The target was the effector-associated constant component EACC1 from an unclassified Streptomyces, possibly a single domain of it.

Target sequence: MSSHTYAIRVGGDSGGEDLRRLAQWLRDDEYVGEAGALSFEAGPPVEGAMGAAFDLIQFCVDSGFQTANLILAVSLWRGTRSVPPEVTIERDGVRIEVRGADPDTVARLAARLENG

Starting minibinder sequence: SSPLRRLVLLFGFALYIRAKFSPDPREAAERFLARFRRNAPPELDEDAMRFFAGAAEVVLEPVAAAAEGEEEDEALSDEEFLRRAEERRRRLSQ

In silico complex, binder last:
């Protein structure tokens, strides 16, 4: 496979406003927005979640893309929110949550997504 | 410690990666800072933006040292990075 697809979800996002703002932020990020295609997808409901079926961002890139750049961009965006929401990134069945990340945490999360 | 300081650390790391692999690190830093500023929410006022600008200057210091042949495998601690970024922030306020 010469490409990868990331699924990005924002927790607690009533009406999808945070997801839309995150998408705009990612499109404006030079390394993320120019590396691949971002689209909104209706994601399946999380098992046990009632009425919290969030839209997701699908991000499709060539396999040369560095996952850490995506996680850094998401982490920076979270840091600019008054109340930072939980963000989940999934690739190839491996799921990580982006929480108040520092550089070492970003590298660890990137390795998990890339090695899974 | 504070949310702003943690964000400045993350900003610095993201910028370092971009500058390290750029043919023009200063231009890369200026583009990254301008984009960040353009997309930052209003809660990050101009004083906060000077902190990020100061951090960008600190990131560029190792690039200048490498160009002078002073390549040392020395990483700044988080606290030292923030201290230097804060010093630059104060200069930019004048």
């Amino acid at each position: 496979m010469s490409s990868h697809t990331y699924a990005i979800r924002v927790g607690g996002d009533s009406g999808g406003e945070d997801l839309r703002r995150l998408a705009q932020w990612l499109r404006d990020d030079e390394y993320v927005g120019e590396a691949g295609a971002l689209s909104f997808e209706a994601g399946p409901p999380v098992e046990g979640a009632m009425g919290a079926a969030f839209d997701l961002i699908q991000f499709c890139v060539d396999s040369g893309f560095q996952t850490a750049n995506l996680i850094l961009a998401v982490s920076l965006w979270r840091g600019t929110r008054s109340v930072p929401p939980e963000v989940t990134i999934e690739r190839d069945g491996v799921r990580i949550e982006v929480r108040g990340a520092d550089p070492d945490t970003v590298a660890r999360l990137a390795a998990r997504l890339e090695n899974g | 410690s504070s949310p702003l300081r943690r964000l400045v650390l993350l900003f610095g790391f993201a910028l370092y990666i971009r500058a390290k692999f750029s043919p023009d690190p200063r231009e890369a830093a200026e583009r990254f800072l301008a984009r960040f500023r353009r997309n930052a929410p209003p809660e990050l006022d101009e004083d906060a933006m000077r902190f990020f600008a100061g951090a960008a200057e600190v990131v560029l210091e190792p690039v200048a040292a490498a160009a002078e042949g002073e390549e040392e495998d020395e990483a700044l601690s988080d606290e030292e990075f923030l201290r230097r970024a804060e010093e630059r922030r104060r200069r930019l306020s004048q």

Nothing was measured in the lab: all structures and effects on binding are a model's predictions.

## Variant 1: R18→F

R18→F ranked far worse than the starting sequence. In the binder's first helix, R18 had formed a salt bridge with target D29 and rested against Y31. With phenylalanine, the complex could not be modelled reliably, which suggested that the charge pair helped position the binder.

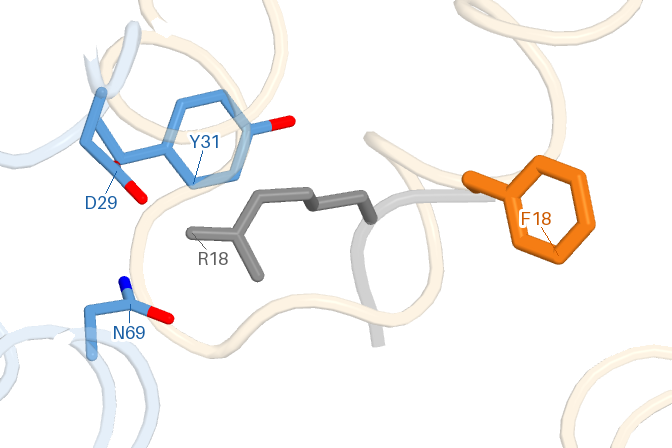
R18→F laid onto the parent's pose near target D29, Y31 and N69, with the old side chain gray, the new one orange and target residues blue. In every panel, a dashed line is a polar contact in that particular model; the text follows the consensus of the predictions, so the two can differ.

## Variant 2: N39→E

N39→E, in the second helix, left predicted affinity about level. Asparagine had touched target W25 and D28. Glutamate kept W25, traded D28 for T80, and made a salt bridge and a backbone hydrogen bond with R81. Binder L7 and F36 each lost a contact, possibly offsetting these gains.

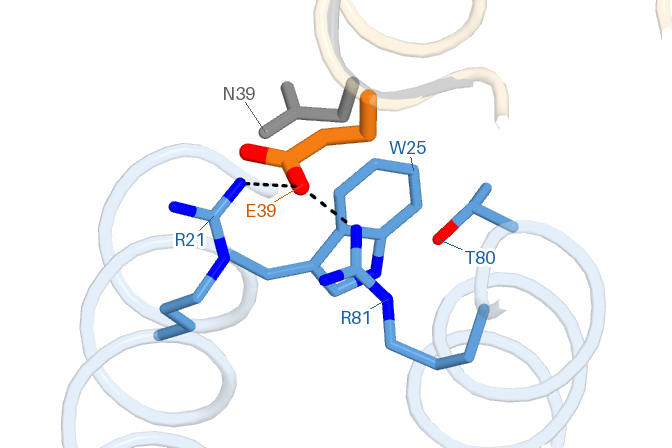
N39→E with target R21, W25, T80 and R81, the old binder laid onto the new pose.

## Variant 3: F32→I

With F32→I, the design scored about the same as the parent sequence. This second-helix phenylalanine had only grazed target L76, and isoleucine made no lasting contact, so the ring seemed to contribute little. Binder L7 also left L76, while R18 gained hydrogen bonds to target N69 and the Y31 backbone.

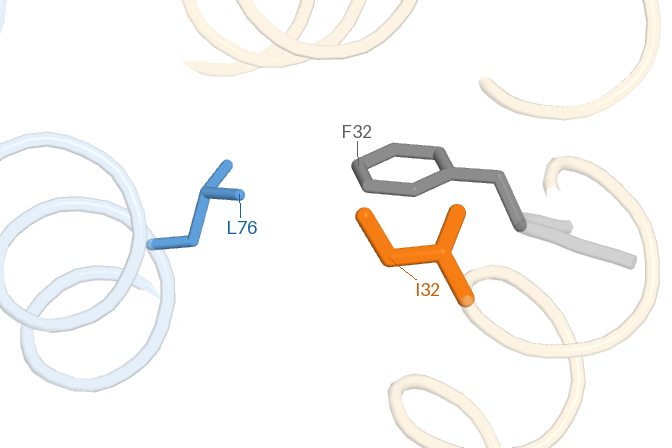
A close-up of F32→I and target L76.

## Variant 4: A14→Y

The modelled interaction held steady with A14→Y. Alanine, in the first helix, had touched target L72. Tyrosine also reached L76 and hydrogen-bonded to D29. There was evidently room for a ring, though filling it brought no net gain.

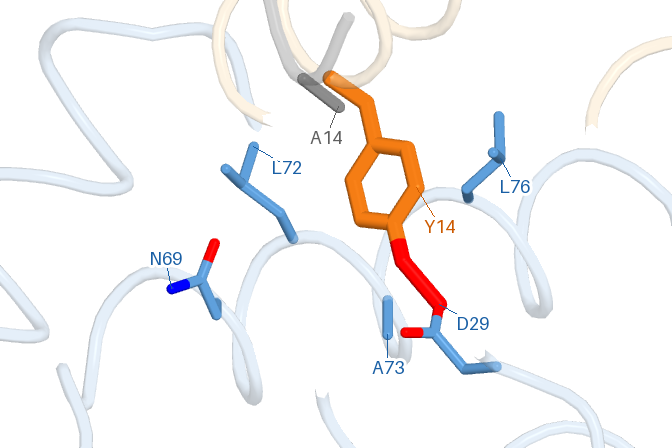
A14→Y among target D29, L72 and L76.

## Variant 5: N39→H

N39→H raised predicted affinity and became the parent sequence. Histidine kept asparagine's contacts with target W25 and D28, reached Q24, and added a hydrogen bond to D28 and a backbone hydrogen bond with R81. A compact polar ring probably suited this mixed aromatic and acidic patch. Glutamate had also made the R81 bond, so that alone was unlikely to explain the gain.

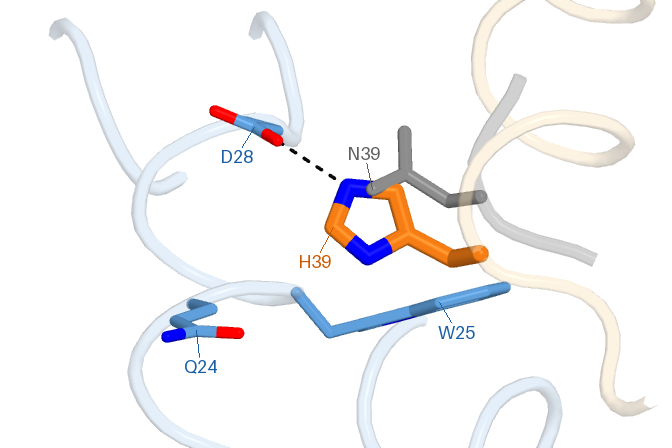
N39→H beside target Q24, W25 and D28.

## Variant 6: R18→F with H39

On the new parent sequence, R18→F again scored far below it. Arginine's contacts with target D29 and Y31 gave way to an uncertain binding arrangement. H39 apparently could not make up for the missing salt bridge.

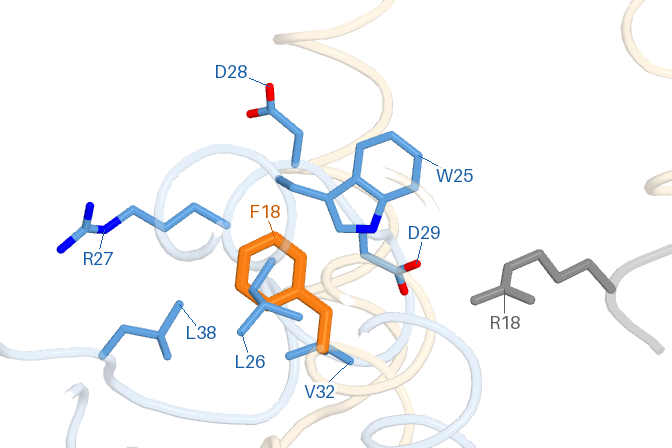
R18→F laid onto the parent's pose, with target residues including W25, D28 and D29.

## Variant 7: L10→I

L10→I made little difference to predicted affinity. Leucine, in the first helix, had lain against target L72, S75, L76 and A101. Isoleucine, which branches closer to the backbone, kept only L76 and A101, suggesting that the other contacts were dispensable.

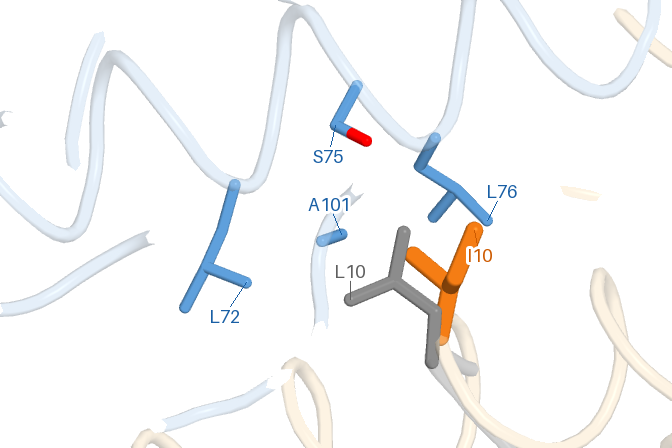
L10→I facing target L72, S75, L76 and A101.

## Variant 8: F36→Y

The F36→Y variant was expected to be a weaker binder. This second-helix ring still met target W25 and T80 and now touched L76, but binder H39 lost its Q24 contact and its hydrogen bond to D28. The added hydroxyl may have fitted poorly in a largely nonpolar spot and disturbed the histidine.

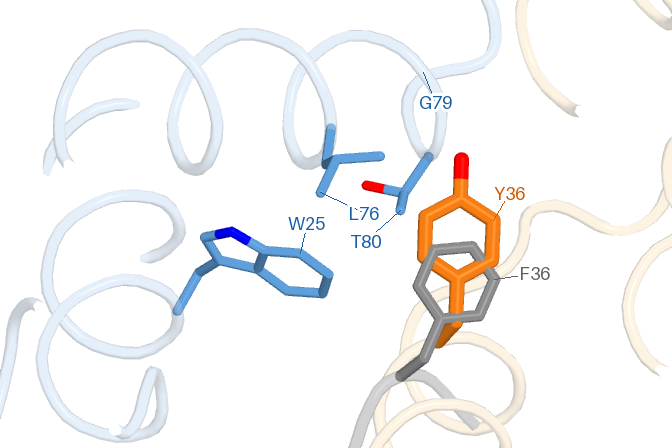
F36→Y with target W25, L76, G79 and T80.

## Variant 9: R31→Q

R31→Q ranked alongside the parent sequence. The second-helix arginine had formed a salt bridge with target E30, which glutamine merely brushed. Binder R35 picked up a salt bridge with E30, perhaps compensating.

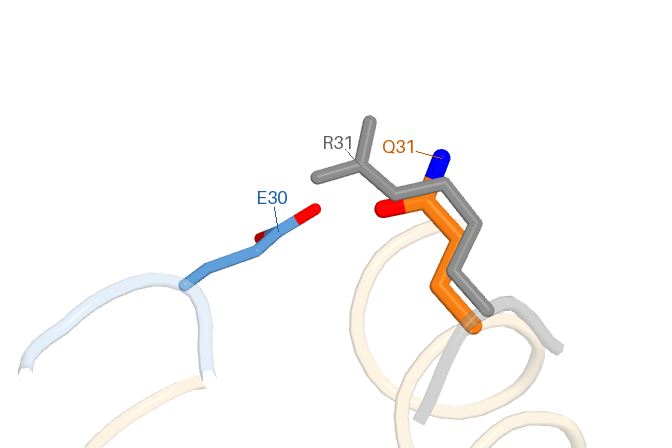
R31→Q next to target E30.

## Variant 10: I17→L

Predicted affinity fell with I17→L, in the first helix. A faint contact with target Y31 was exchanged for an equally faint one with L72. These contacts did not explain the drop.

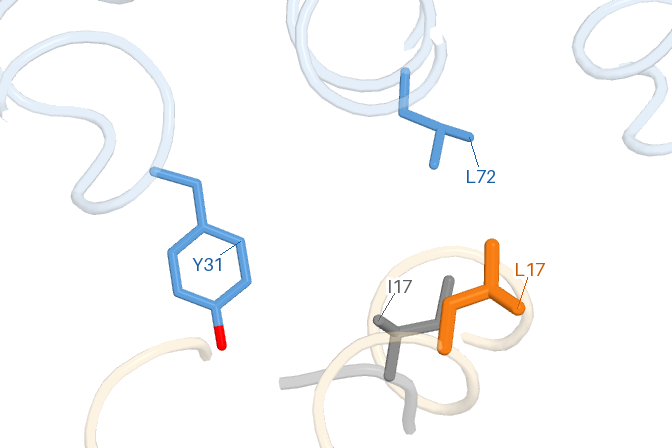
I17→L with target Y31 and L72.

## Variant 11: L7→W

L7→W made the modelled interaction much weaker. Near the start of the first helix, leucine had sat against target L76 and G79. Tryptophan kept G79 but left L76 for R78 and P84. Glycine lets a partner approach the target helix closely, and the large ring probably could not fit as leucine had.

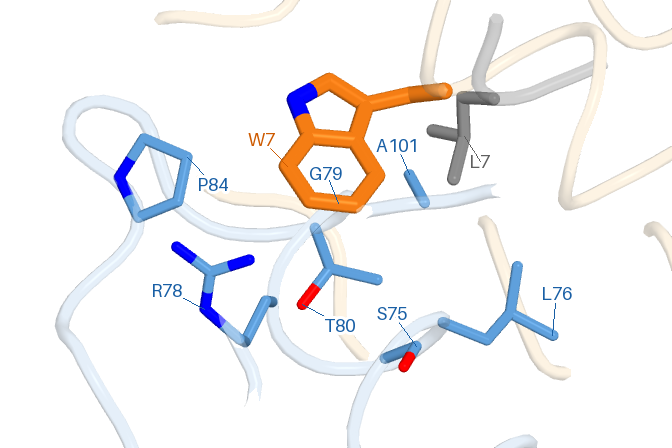
L7→W with target L76, R78, G79 and P84.

## Variant 12: A14→K

A14→K scored below the parent sequence. Lysine kept alanine's contact with target L72, added A73 and formed a salt bridge with D29, while binder R18 switched from D29 to E30. Since the bulky tyrosine had been tolerated, the likely problem was the charge, which competed for R18's partner.

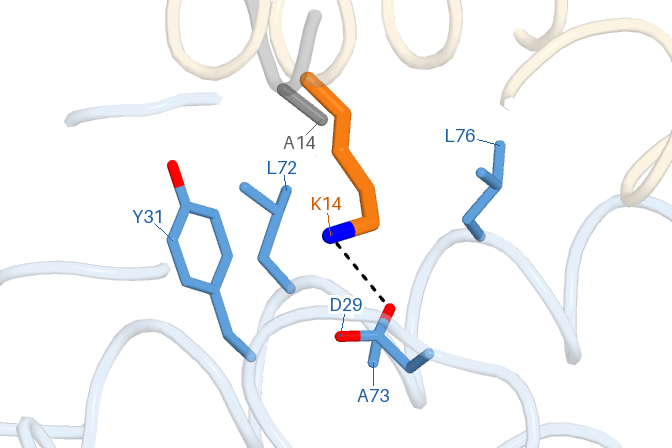
A14→K near target D29, L72 and A73.

## Variant 13: R35→I

Predicted affinity rose sharply with R35→I, and the change was carried forward. In the second helix, arginine had touched target D28 and D29 and hydrogen-bonded to the D28 backbone. Isoleucine gave up that bond, kept both contacts and reached W25. Despite the acidic neighbours, covering the tryptophan with a nonpolar group seemed to be worth more than a positive charge. Binder L7 also gained a contact with target T80, and binder R38 one with D28.

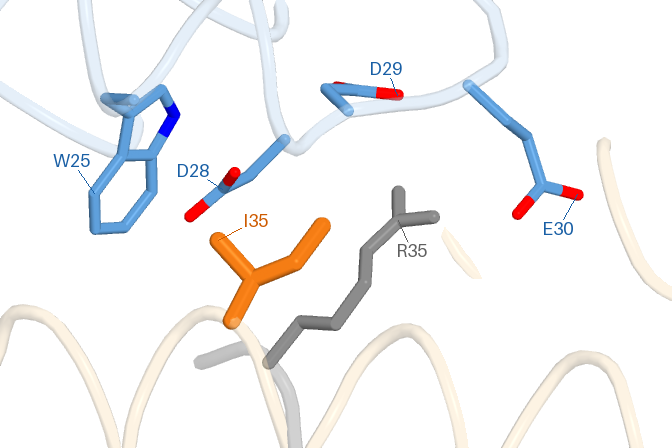
R35→I against target W25, D28, D29 and E30.

## Variant 14: L10→A

L10→A ranked about level with the new parent sequence. Alanine lost target S75 and only skimmed L72, L76 and A101. Leucine's broad contact therefore appeared to matter little, although new contacts, such as binder F32 with target W25, may have compensated.

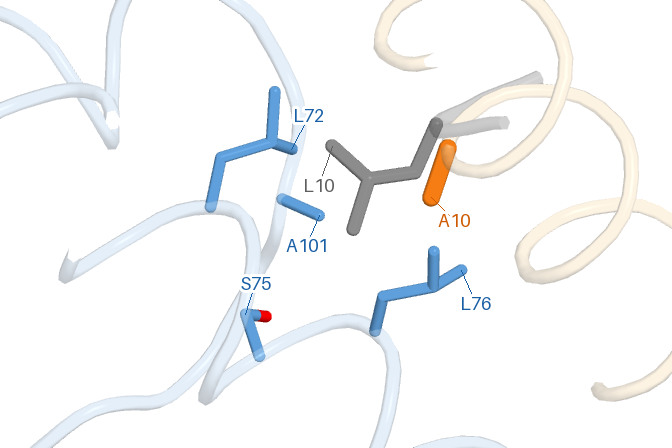
L10→A opposite target L72, S75, L76 and A101.

## Variant 15: I35→F

I35→F was expected to bind about as well as the parent sequence. Phenylalanine covered the same target residues, W25, D28 and D29, though binder R38 lost its salt bridge with D28. This fitted a preference for nonpolar character over any exact shape.

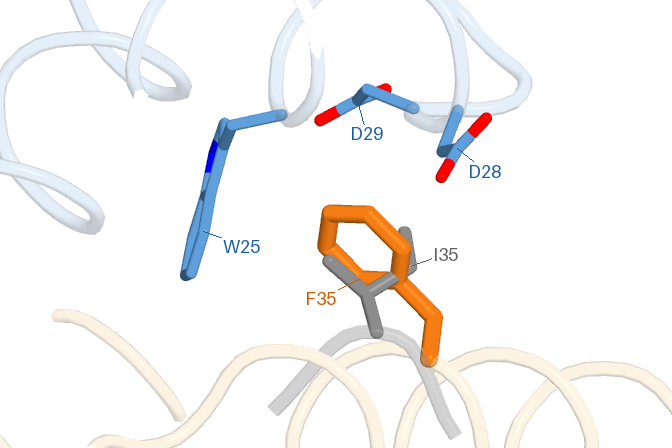
I35→F over target W25, D28 and D29.

## Variant 16: H39→Y

H39→Y ranked far worse. Tyrosine retained histidine's contacts and hydrogen bonds, and even added a bond to the backbone of target Q24, so local contacts did not account for the result. The longer ring may have shifted the binder, whose loop residue L44 came away from target T80.

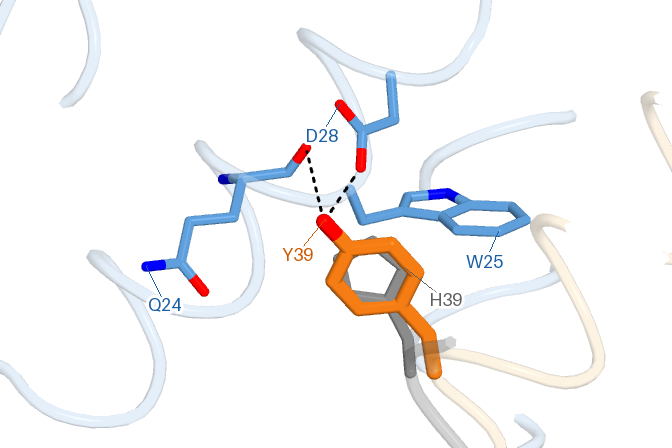
H39→Y beside target Q24, W25 and D28.

## Variant 17: L10→I with I35

In the I35 background, L10→I again left the modelled interaction essentially unchanged. Isoleucine kept target L76 and A101 and lost L72 and S75, as before. Binder I35 lost target D29 and binder R38 lost D28, at no apparent cost.

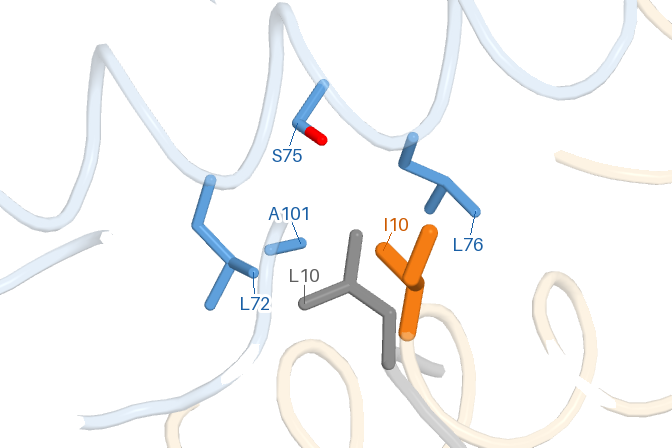
L10→I with target L72, S75, L76 and A101.

## Variant 18: L7→M

The L7→M variant was expected to be a much weaker binder. Leucine had touched target L76, G79 and T80, whereas methionine reached only G79, and binder L44 also lost T80. Taken with the tryptophan result, this suggested that the site needed leucine's compact, branched shape as well as its hydrophobicity.

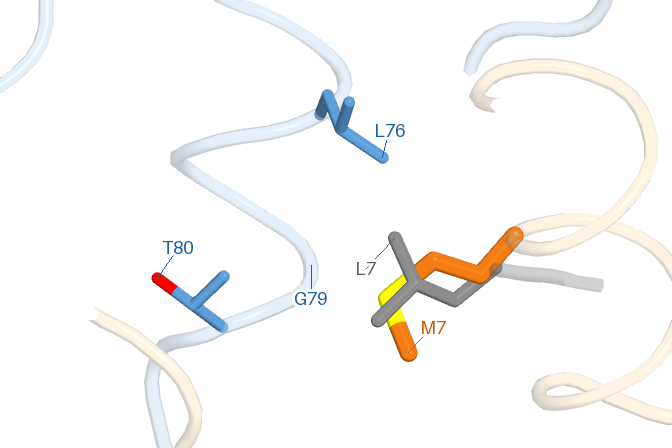
L7→M by target L76, G79 and T80.

## Variant 19: F11→Q

Predicted affinity fell steeply with F11→Q, in the first helix. Both side chains made only marginal contact with target L76, and the losses at binder I35 and R38 had also appeared in neutral variants. The contacts thus left the drop unexplained, though phenylalanine may have supported the binder's own fold.

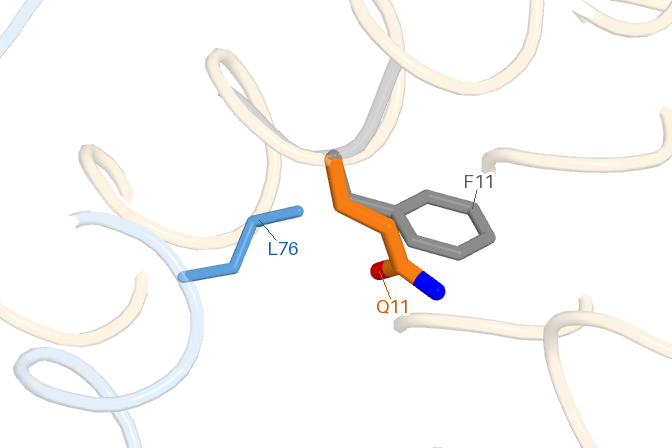
F11→Q near target L76.

## What the predictions favor

The best design carried R35→I/N39→H and ranked far better than the start.

Final sequence: SSPLRRLVLLFGFALYIRAKFSPDPREAAERFLAIFRRHAPPELDEDAMRFFAGAAEVVLEPVAAAAEGEEEDEALSDEEFLRRAEERRRRLSQ

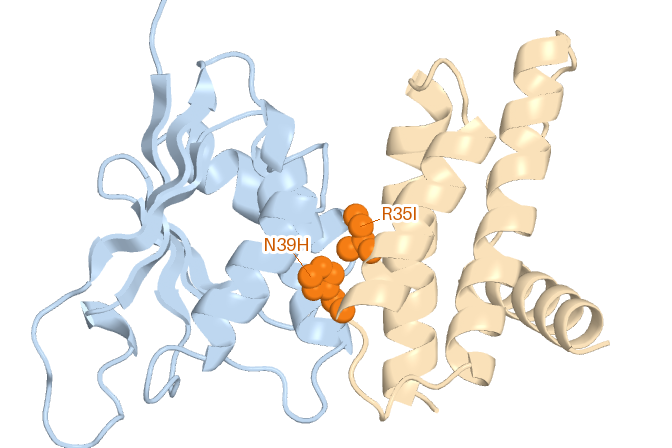
The final complex, with the target pale blue, the binder pale orange and the side chains that differ from the start as orange spheres.

The predictions favored a binder that covered the target surface around W25, L76, G79 and T80 with well-fitting nonpolar side chains. That meant leucine at binder position 7, isoleucine or phenylalanine at 35, and phenylalanine over tyrosine at 36. On the polar side, they favored binder R18 paired with target D29, and histidine at binder position 39 hydrogen-bonded to target D28. Binder F11 and I17 were worth keeping despite their slight contact, while positions 10, 31 and 32 accepted the changes tried.

The changes to avoid in the binder were phenylalanine at 18, lysine at 14, tyrosine at 39, and tryptophan or methionine at 7. Extra hydrogen bonds or salt bridges did not by themselves raise predicted affinity, and the largest gain came from replacing a charged residue with a nonpolar one beside target W25.